A phenylalanine on a helix is the landmark of this site on the FAS1-like dehydratase domain-containing protein from Actinomadura. The site also takes in several loops and the edge of a β-strand.

Target sequence: MTTPPDPALAEAYERLRPLIGTSGPPTRGHVDRRDFARFALAAGDPNPIYQDDVAAQGAGHPAAIAPPVFVSSVQEWGIGKPMAGLRADGTGSERTGWLPLDGLRLMGGGQDLELHEPVLDGTELTITCVLEDVVLKHGRSGPFLLLSLVTTYRKPDGTVVVTCRENPIARTV

Starting minibinder, 83 residues: SVIRIRIRYRDGSIVNLNADDEVRVTFDGGSSPSSIAQRALKRAIKLFSKPDRDDLSGDQRAEFLAAVNQFASDDARSIRIRY

Predicted starting complex, target first:
Amino acid sequence: MTTPPDPALAEAYERLRPLIGTSGPPTRGHVDRRDFARFALAAGDPNPIYQDDVAAQGAGHPAAIAPPVFVSSVQEWGIGKPMAGLRADGTGSERTGWLPLDGLRLMGGGQDLELHEPVLDGTELTITCVLEDVVLKHGRSGPFLLLSLVTTYRKPDGTVVVTCRENPIARTV
Amino acid sequence: SVIRIRIRYRDGSIVNLNADDEVRVTFDGGSSPSSIAQRALKRAIKLFSKPDRDDLSGDQRAEFLAAVNQFASDDARSIRIRY
């Protein structure tokens, strides 16, 4: 059974399709214990490796480390407080603002994280999002776009510390 | 909807979580997660278990992800979350 056509969604697909394999401009992020420790405490995680260098050193780390999903949860790394800008829905972030999504609403479907190494307090990151794919699909509630986004979090020495893959769904508003 | 989480740890063990009407945890090898971590995650999943895409605040989603961190800790190599 076919769903009703959606010409606006088809037009959006044609705007996105040429961008497959391209990346947005990189952004800079600063990892700060004040932010990630507060993030951990808000969820009731008292693990001292997120709070205290001595405890983290006892666990084999050079300093306090960010919780594993922290850096992918930050929506805006700009001036000030990443915690204030945290959103987990994957929409309207610095990561997707470069995409031509006019007339669309994004909804998050989840994330796949590769945690290559712990992220230390004080780490500077370069953050790059790639549009890996876009597919026009037909669901029970009508047509939608399935985007595949890959975000890498990289230290100044080039090491990728975290890779995040997301598959948001886009529908016309 | 069903929230599914898979955590692969550096020692090769895997935890799978399914949250339908109940939160079920299965574990392959190694030590199981602590009861404190399990309770924290159950509360977070319950809060998040009926996400309307626009109704769930960023703070609530952030609390959910922070509870996933407690399950993962510094031992996780990969985390997969599906809503």
């Amino acid at each position: 059974m076919t769903t009703p056509p959606d010409p606006a969604l088809a037009e959006a697909y044609e705007r996105l399709r040429p961008l497959i394999g391209t990346s947005g401009p990189p952004t800079r992020g600063h990892v700060d214990r004040r932010d990630f420790a507060r993030f951990a405490l808000a969820a009731g995680d008292p693990n001292p490796i997120y709070q205290d260098d001595v405890a983290a050193q006892g666990a084999g780390h050079p300093a306090a480390i960010a919780p594993p999903v922290f850096v992918s949860s930050v929506q805006e790394w700009g001036i000030g407080k990443p915690m204030a800008g945290l959103r987990a829905d994957g929409t309207g972030s610095e990561r997707t603002g470069w995409l031509p999504l006019d007339g669309l609403r994004l909804m998050g479907g989840g994330q796949d994280l590769e945690l290559h190494e712990p992220v230390l307090d004080g780490t500077e990151l370069t953050i790059t999002c790639v549009l890996e794919d876009v597919v026009l699909k037909h669901g029970r509630s009508g047509p939608f776009l399935l985007l595949s986004l890959v975000t890498t979090y990289r230290k100044p020495d080039g090491t990728v510390v975290v890779t995040c893959r997301e598959n948001p769904i886009a529908r016309t508003v | 909807s069903v929230i599914r989480i898979r955590i692969r740890y550096r020692d090769g063990s895997i935890v799978n979580l399914n949250a339908d009407d109940e939160v079920r945890v299965t574990f392959d090898g190694g030590s199981s997660p602590s009861s404190i971590a399990q309770r924290a995650l159950k509360r977070a999943i319950k809060l998040f278990s009926k996400p309307d895409r626009d109704d769930l605040s960023g703070d609530q989603r952030a609390e959910f992800l922070a509870a996933v961190n407690q399950f993962a800790s510094d031992d996780a190599r990969s985390i997969r979350i599906r809503y």

All structures and binding outcomes described here were predicted by computer, and none was measured.

The binder's fourth strand and adjoining loop paired with the target backbone from G109 to L115. Its second helix lay against target F39, A43 and V69, and the following loop reached target I49 and H61.

## Variant 1: A67V and I79R

Binder A67 grazed target A43, while I79, in the pairing strand, rested against target L113 and L115. With A67V and I79R, the design ranked far lower. No reliable complex was predicted. Arginine may have been ill suited to the leucines, or valine may have crowded the helix.

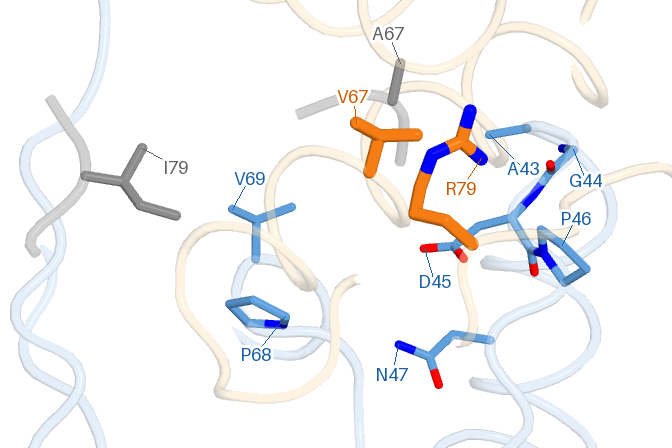
I79R and A67V laid onto the earlier pose, with old side chains gray, new ones orange, and target residues including A43, D45 and V69 blue. Dashes in these pictures mark polar contacts in a single prediction; the text goes by what most predictions agree on, which may be fewer bonds.

## Variant 2: S35D, G58F and A66I

Binder S35 had no lasting target contact, G58 brushed target L86 and R87, and A66 sat against target F39 and A43. Computed binding went down. The new F58 reached target Q75 and G90 and formed a backbone hydrogen bond with A88, while I66 kept alanine's partners and D35 stayed clear. These contacts did not explain the loss.

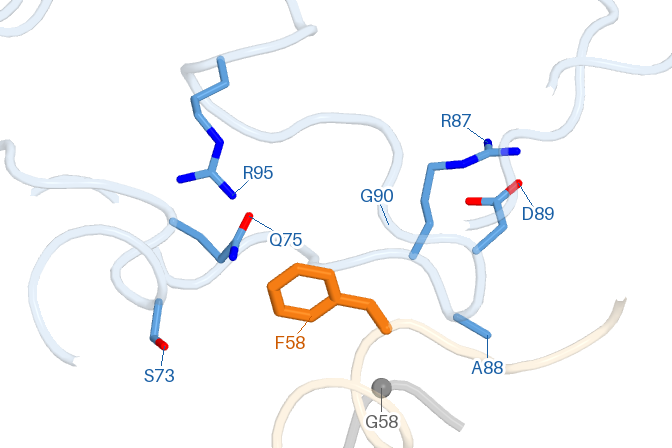
G58F near target Q75, A88 and G90, with the old binder laid onto the new pose.

## Variant 3: R61N and A62F

In the binder's second helix, R61 leaned on target D89 and A62 just reached target F39. The variant came out behind in the prediction. N61 made no stable contact, and F62 packed against target F39 and A42. Binder Y83 lost its backbone bond to target G109, so accommodating the ring may have disturbed the strand pairing.

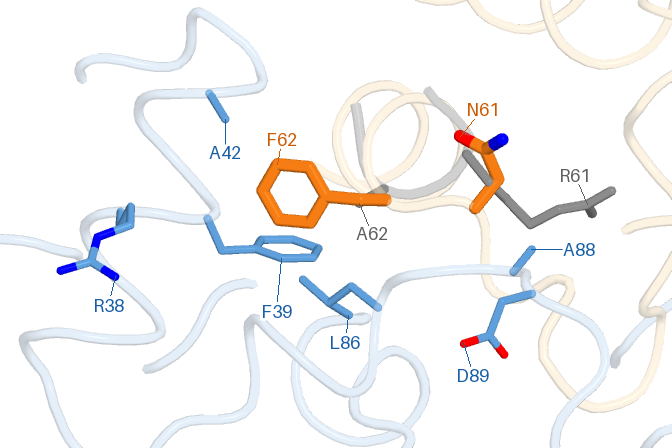
A62F and R61N with target F39, A42 and D89.

## Variant 4: R53S, L56P and A62V

Binder loop residues R53 and L56 had no regular target partner, and A62 touched target F39 only lightly. The modelled interface improved, and all three replacements were carried forward.

V62 now packed against F39, S53 grazed target M107, and P56 stayed clear. Binder R61 gained a hydrogen bond to the backbone of target S73. Valine plausibly filled a gap too large for alanine and too small for phenylalanine, although the loop replacements may also have contributed.

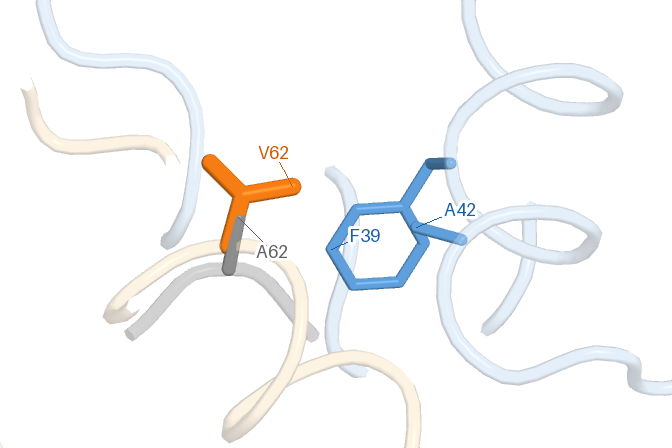
A62V beside target F39 and A42.

## Variant 5: S49K and A66I

Binder S49 lay in a loop without a lasting target contact, whereas A66 met target F39 and A43. This pair ranked far below the best design so far, and no dependable pose emerged. Isoleucine at 66 had still allowed a pose in variant 2, so perhaps V62, one helical turn away, now left it less room.

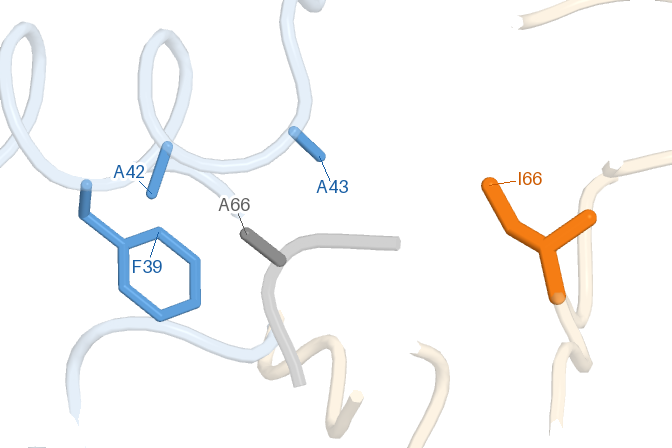
A66I laid onto the earlier pose, beside target F39, A42 and A43.

## Variant 6: G58F and R61E

Binder G58 now had no stable contact. R61 bonded to the backbone of target S73 and touched Q75, but lay near the target's similarly charged R95. Replacing both lowered computed binding.

The binder shifted, with F58 on target M107 and E61 against target G108, bonded to the G110 backbone. Binder L65 lost its packing on target F39 and S73, which may have outweighed the gains.

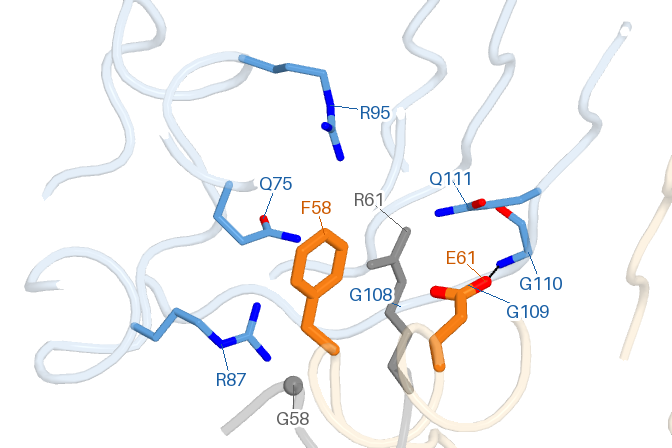
R61E and G58F with target Q75, R95 and G108 to Q111, the old binder laid onto the new pose.

## Variant 7: G58F and Q70K

G58F, at the free loop position, was next paired with a replacement of binder Q70, which lay against target D45. The variant ranked lower. F58 settled on target E76 and W77, and binder R61 lost its bond to target S73. K70 bonded to the backbone of target G44 but formed no salt bridge with D45. The ring's changing partners suggested that it had no defined pocket.

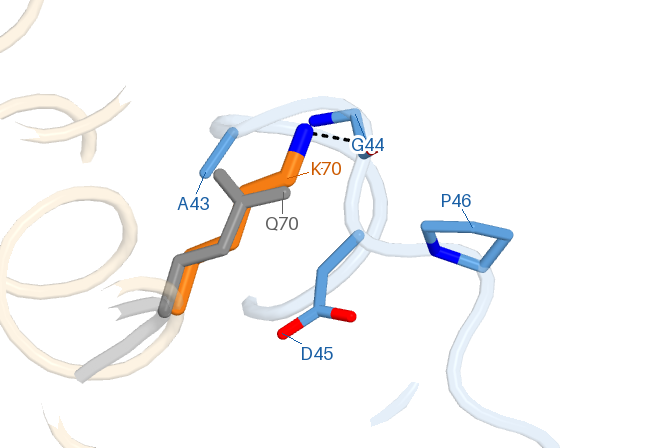
Q70K beside target A43, G44, D45 and P46.

## Variant 8: A66I and Q70K

Binder A66 and Q70 occupied successive helical turns, the first against target F39 and A43 and the second against D45. Computed binding fell sharply, and the binder could not be placed with confidence. Enlarging both side chains probably kept the helix from seating.

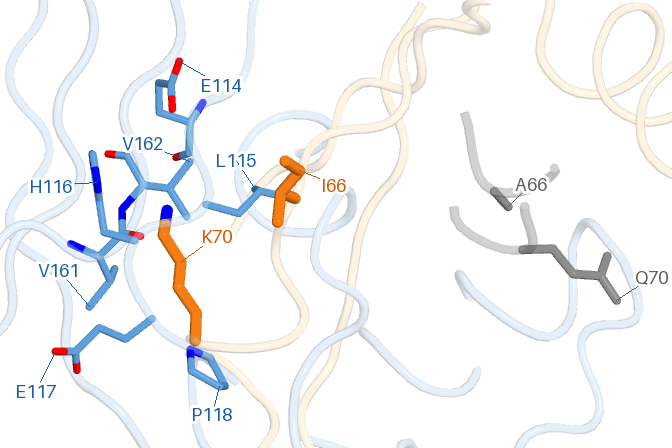
A66I and Q70K laid onto the earlier pose, with target E114 to P118, V161 and V162 drawn.

## Variant 9: R61V and R77E

Binder R61 contacted target S73 and Q75, and R77 paired through its backbone with target L115. The modelled interface deteriorated. V61 found no lasting partner, while E77 kept the backbone bond, which needs no particular side chain. Losing a polar residue at 61 may have mattered, as may adding negative charge along an acidic target strand.

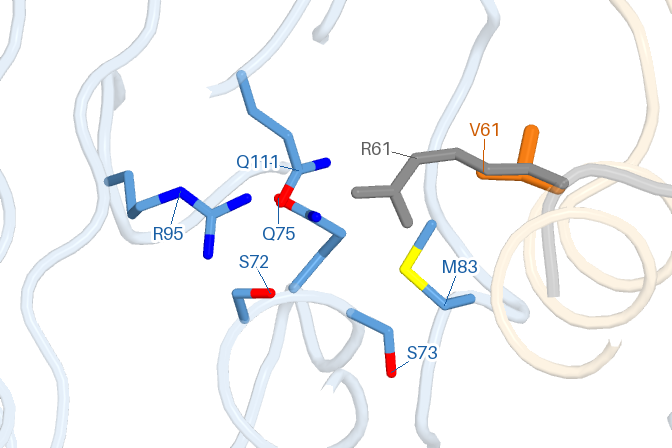
R61V with target S73, Q75 and R95.

## Variant 10: R61L, D74Y and S78E

Binder R61 met target S73 and Q75, D74 touched target I49 and hydrogen-bonded to H61, and S78 skimmed target L113 and E114. The variant came out far behind in the prediction.

L61 made no stable contact. Y74 lay on target I49 and I65 without the histidine bond, and E78 sat near the target's negative E114. Lost hydrogen bonds and charge repulsion were both plausible causes.

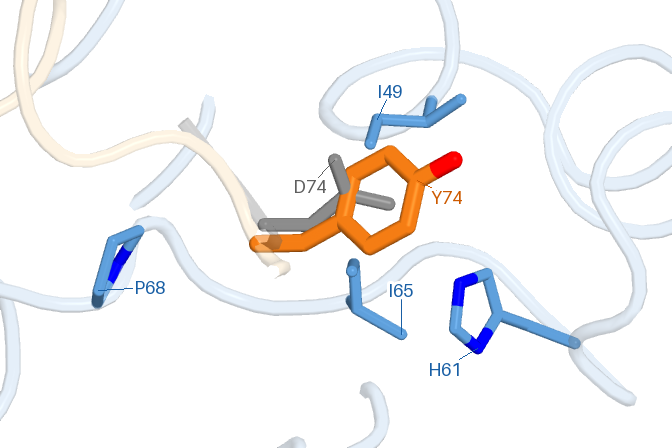
D74Y among target I49, H61, I65 and P68.

## Variant 11: Y9L, G58F and R77E

Neither Y9, in the binder's first strand, nor G58 consistently touched the target, and R77 paired with target L115. The design ranked far lower. E77 kept that pairing, but the pose moved, with F58 on target V74 and Q75. Binder N69 lost its bond to target Y50 and its packing on V69. Since G58F and R77E had each appeared in smaller losses, their costs may have added up, or Y9L may have unsettled the fold.

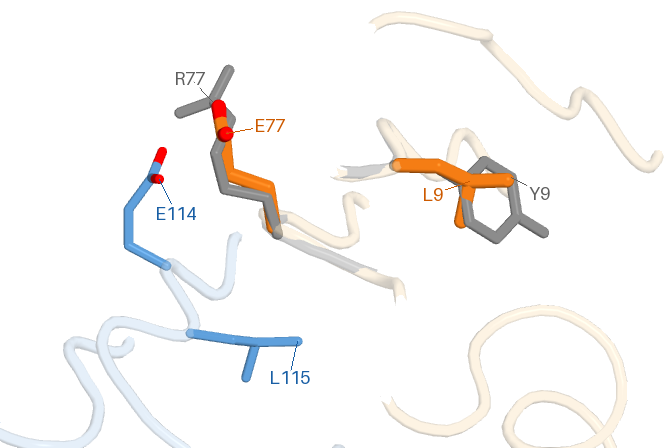
R77E and Y9L with target E114 and L115.

## Variant 12: R61I, E63Q and D74Q

Binder R61 contacted target S73 and Q75, E63 brushed target A42 and A43, and D74 engaged target I49 and H61. Computed binding went down. I61 only grazed target A88, and Q63 behaved much like the glutamate. Q74 stayed on I49 but bonded to target Y50 instead of H61, an exchange that may have been unfavorable.

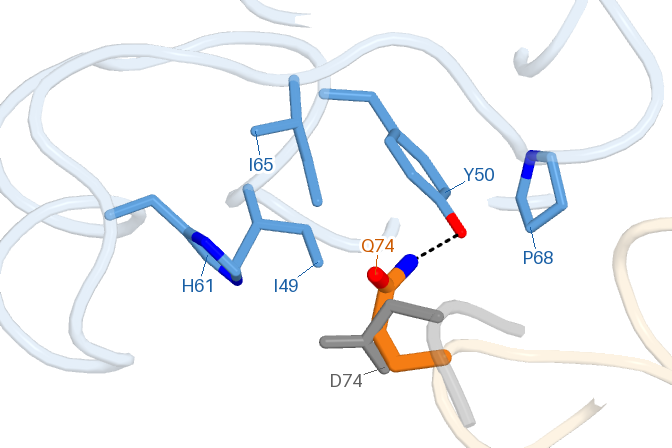
D74Q with target I49, Y50 and H61.

## Variant 13: L65K, D74G and Y83F

Binder L65 nestled among target F39, V69 and S73, D74 bonded to target H61, and Y83 covered target G109 and G110. The variant fell far behind, with no trustworthy pose. Placing lysine's charge in a largely nonpolar patch was a likely cause, although the other replacements also removed groups capable of hydrogen bonding.

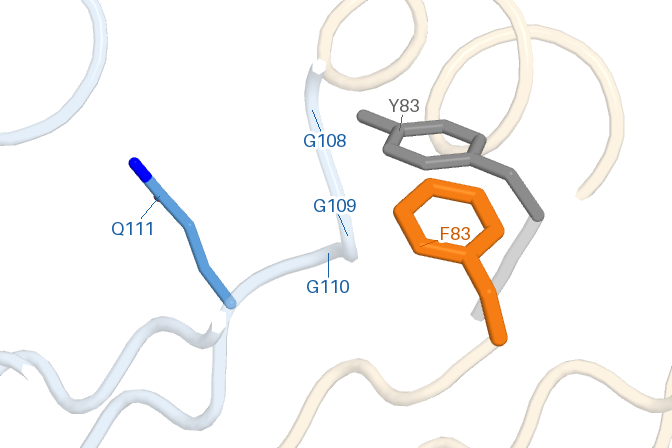
Y83F beside target G108 to Q111.

## Variant 14: S49K and R61E

Binder S49 had no regular target partner, while R61 contacted target S73 and Q75 close to the positive R95. Computed binding went up, and both replacements joined the best design so far.

K49 made no lasting contact and E61 merely brushed Q75. Elsewhere, binder Q70 gained a hydrogen bond to the backbone of target A43, and binder S73 bonded to target N47. Reversing the charge may have relieved repulsion from R95 and let the helix settle. The same bonds had appeared with R61E in variant 6, where G58F perhaps masked a benefit, but neither S49K nor R61E was tested alone.

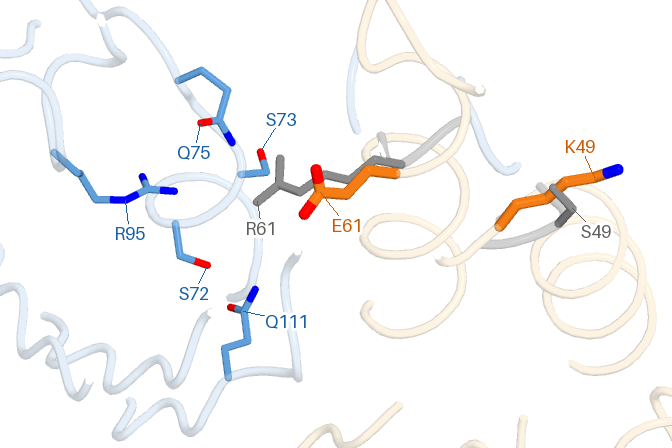
R61E and S49K with target S73, Q75 and R95.

## Variant 15: L41A and Q70K

L41, in the binder's first helix, had no stable target contact, while Q70 now bonded to target A43 and lay against D45. The modelled interface deteriorated greatly. K70 touched target G44 and D45 without that bond. Binder N69 lost its hydrogen bonds to target Y50 and V69, and binder R10 its bond to target L115. Lysine may have displaced the helix, or trimming L41 may have loosened the binder's core.

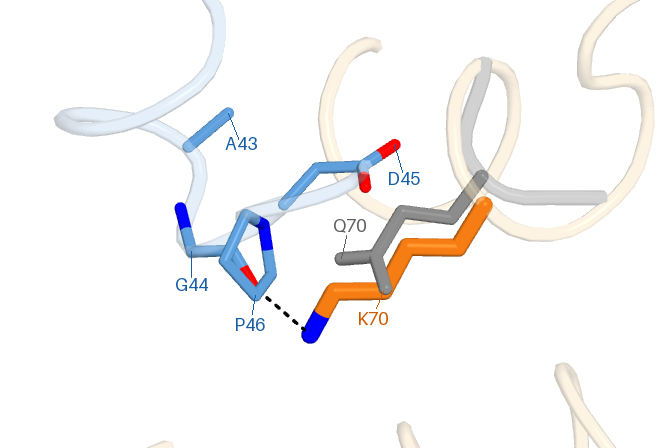
Q70K with target A43 to P46.

## Variant 16: L65I and R80F

Binder L65 packed against target F39, V69 and S73, and R80 formed a salt bridge with target D112. The variant ranked far lower. In a shifted pose, I65 retained only V69 and binder V62 left F39. F80 still touched D112, but neither it nor binder R82 made a salt bridge. Isoleucine's branching next to the backbone and the lost charge pairing could each have been responsible.

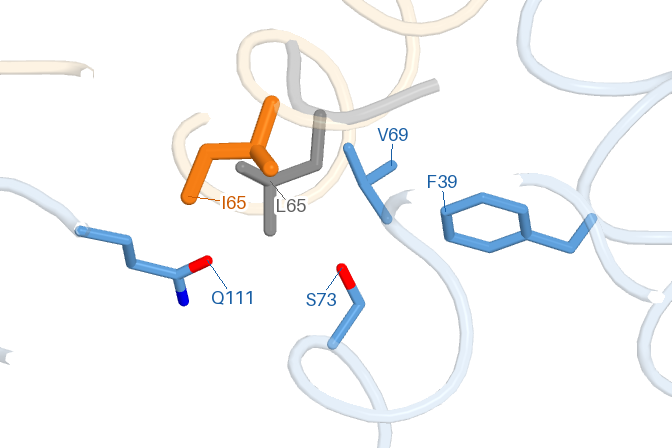
L65I among target F39, V69, S73 and Q111.

## Variant 17: S32T, L65A and A66I

Binder S32 had no lasting target contact, L65 met target F39, V69 and S73, and A66 also touched F39. Computed binding dropped steeply, and no reliable arrangement was found. Alanine at 65 probably removed important packing without making room for isoleucine at 66.

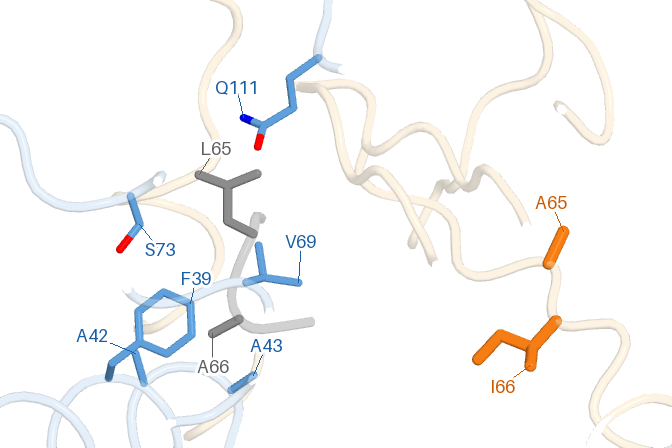
L65A and A66I laid onto the earlier pose, with target F39, A43, V69 and S73.

## The resulting design

Variant 14 was the best overall and ranked higher than the start. It carried S49K, R53S, L56P, R61E and A62V.

Final sequence: SVIRIRIRYRDGSIVNLNADDEVRVTFDGGSSPSSIAQRALKRAIKLFKKPDSDDPSGDQEVEFLAAVNQFASDDARSIRIRY

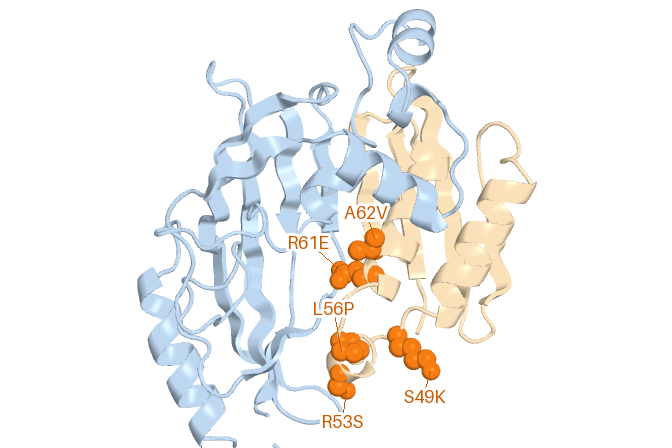
The whole final complex, with the target pale blue, the binder pale orange and side chains that differ from the start as orange spheres.

Because replacements always came in groups, the preferences at single positions remained inferences. Around target F39, the predictions favored closely fitted nonpolar side chains on the binder: valine at 62, leucine at 65 and alanine at 66. Beyond that patch they favored hydrogen-bonding residues, with binder N69 reaching target Y50 and V69, Q70 reaching A43, S73 reaching N47, and D74 reaching H61. At binder position 61, near target R95, glutamate was the only replacement to appear in an improved design.

Along the target's strand, the favored designs kept backbone pairing through binder R77, I79, I81 and Y83. They also kept the nonpolar I79 against target L113 and L115, and the positive R80 and R82 opposite target D112.

The predictions disfavored designs with phenylalanine at binder position 58 or 62, isoleucine at 66, positive charge at 65, 70 or 79, glutamate at 77 or 78, or any tested replacement of L65 or D74. Larger side chains often found new contacts, but computed binding was best when the helix stayed seated on target F39 and the strands stayed paired.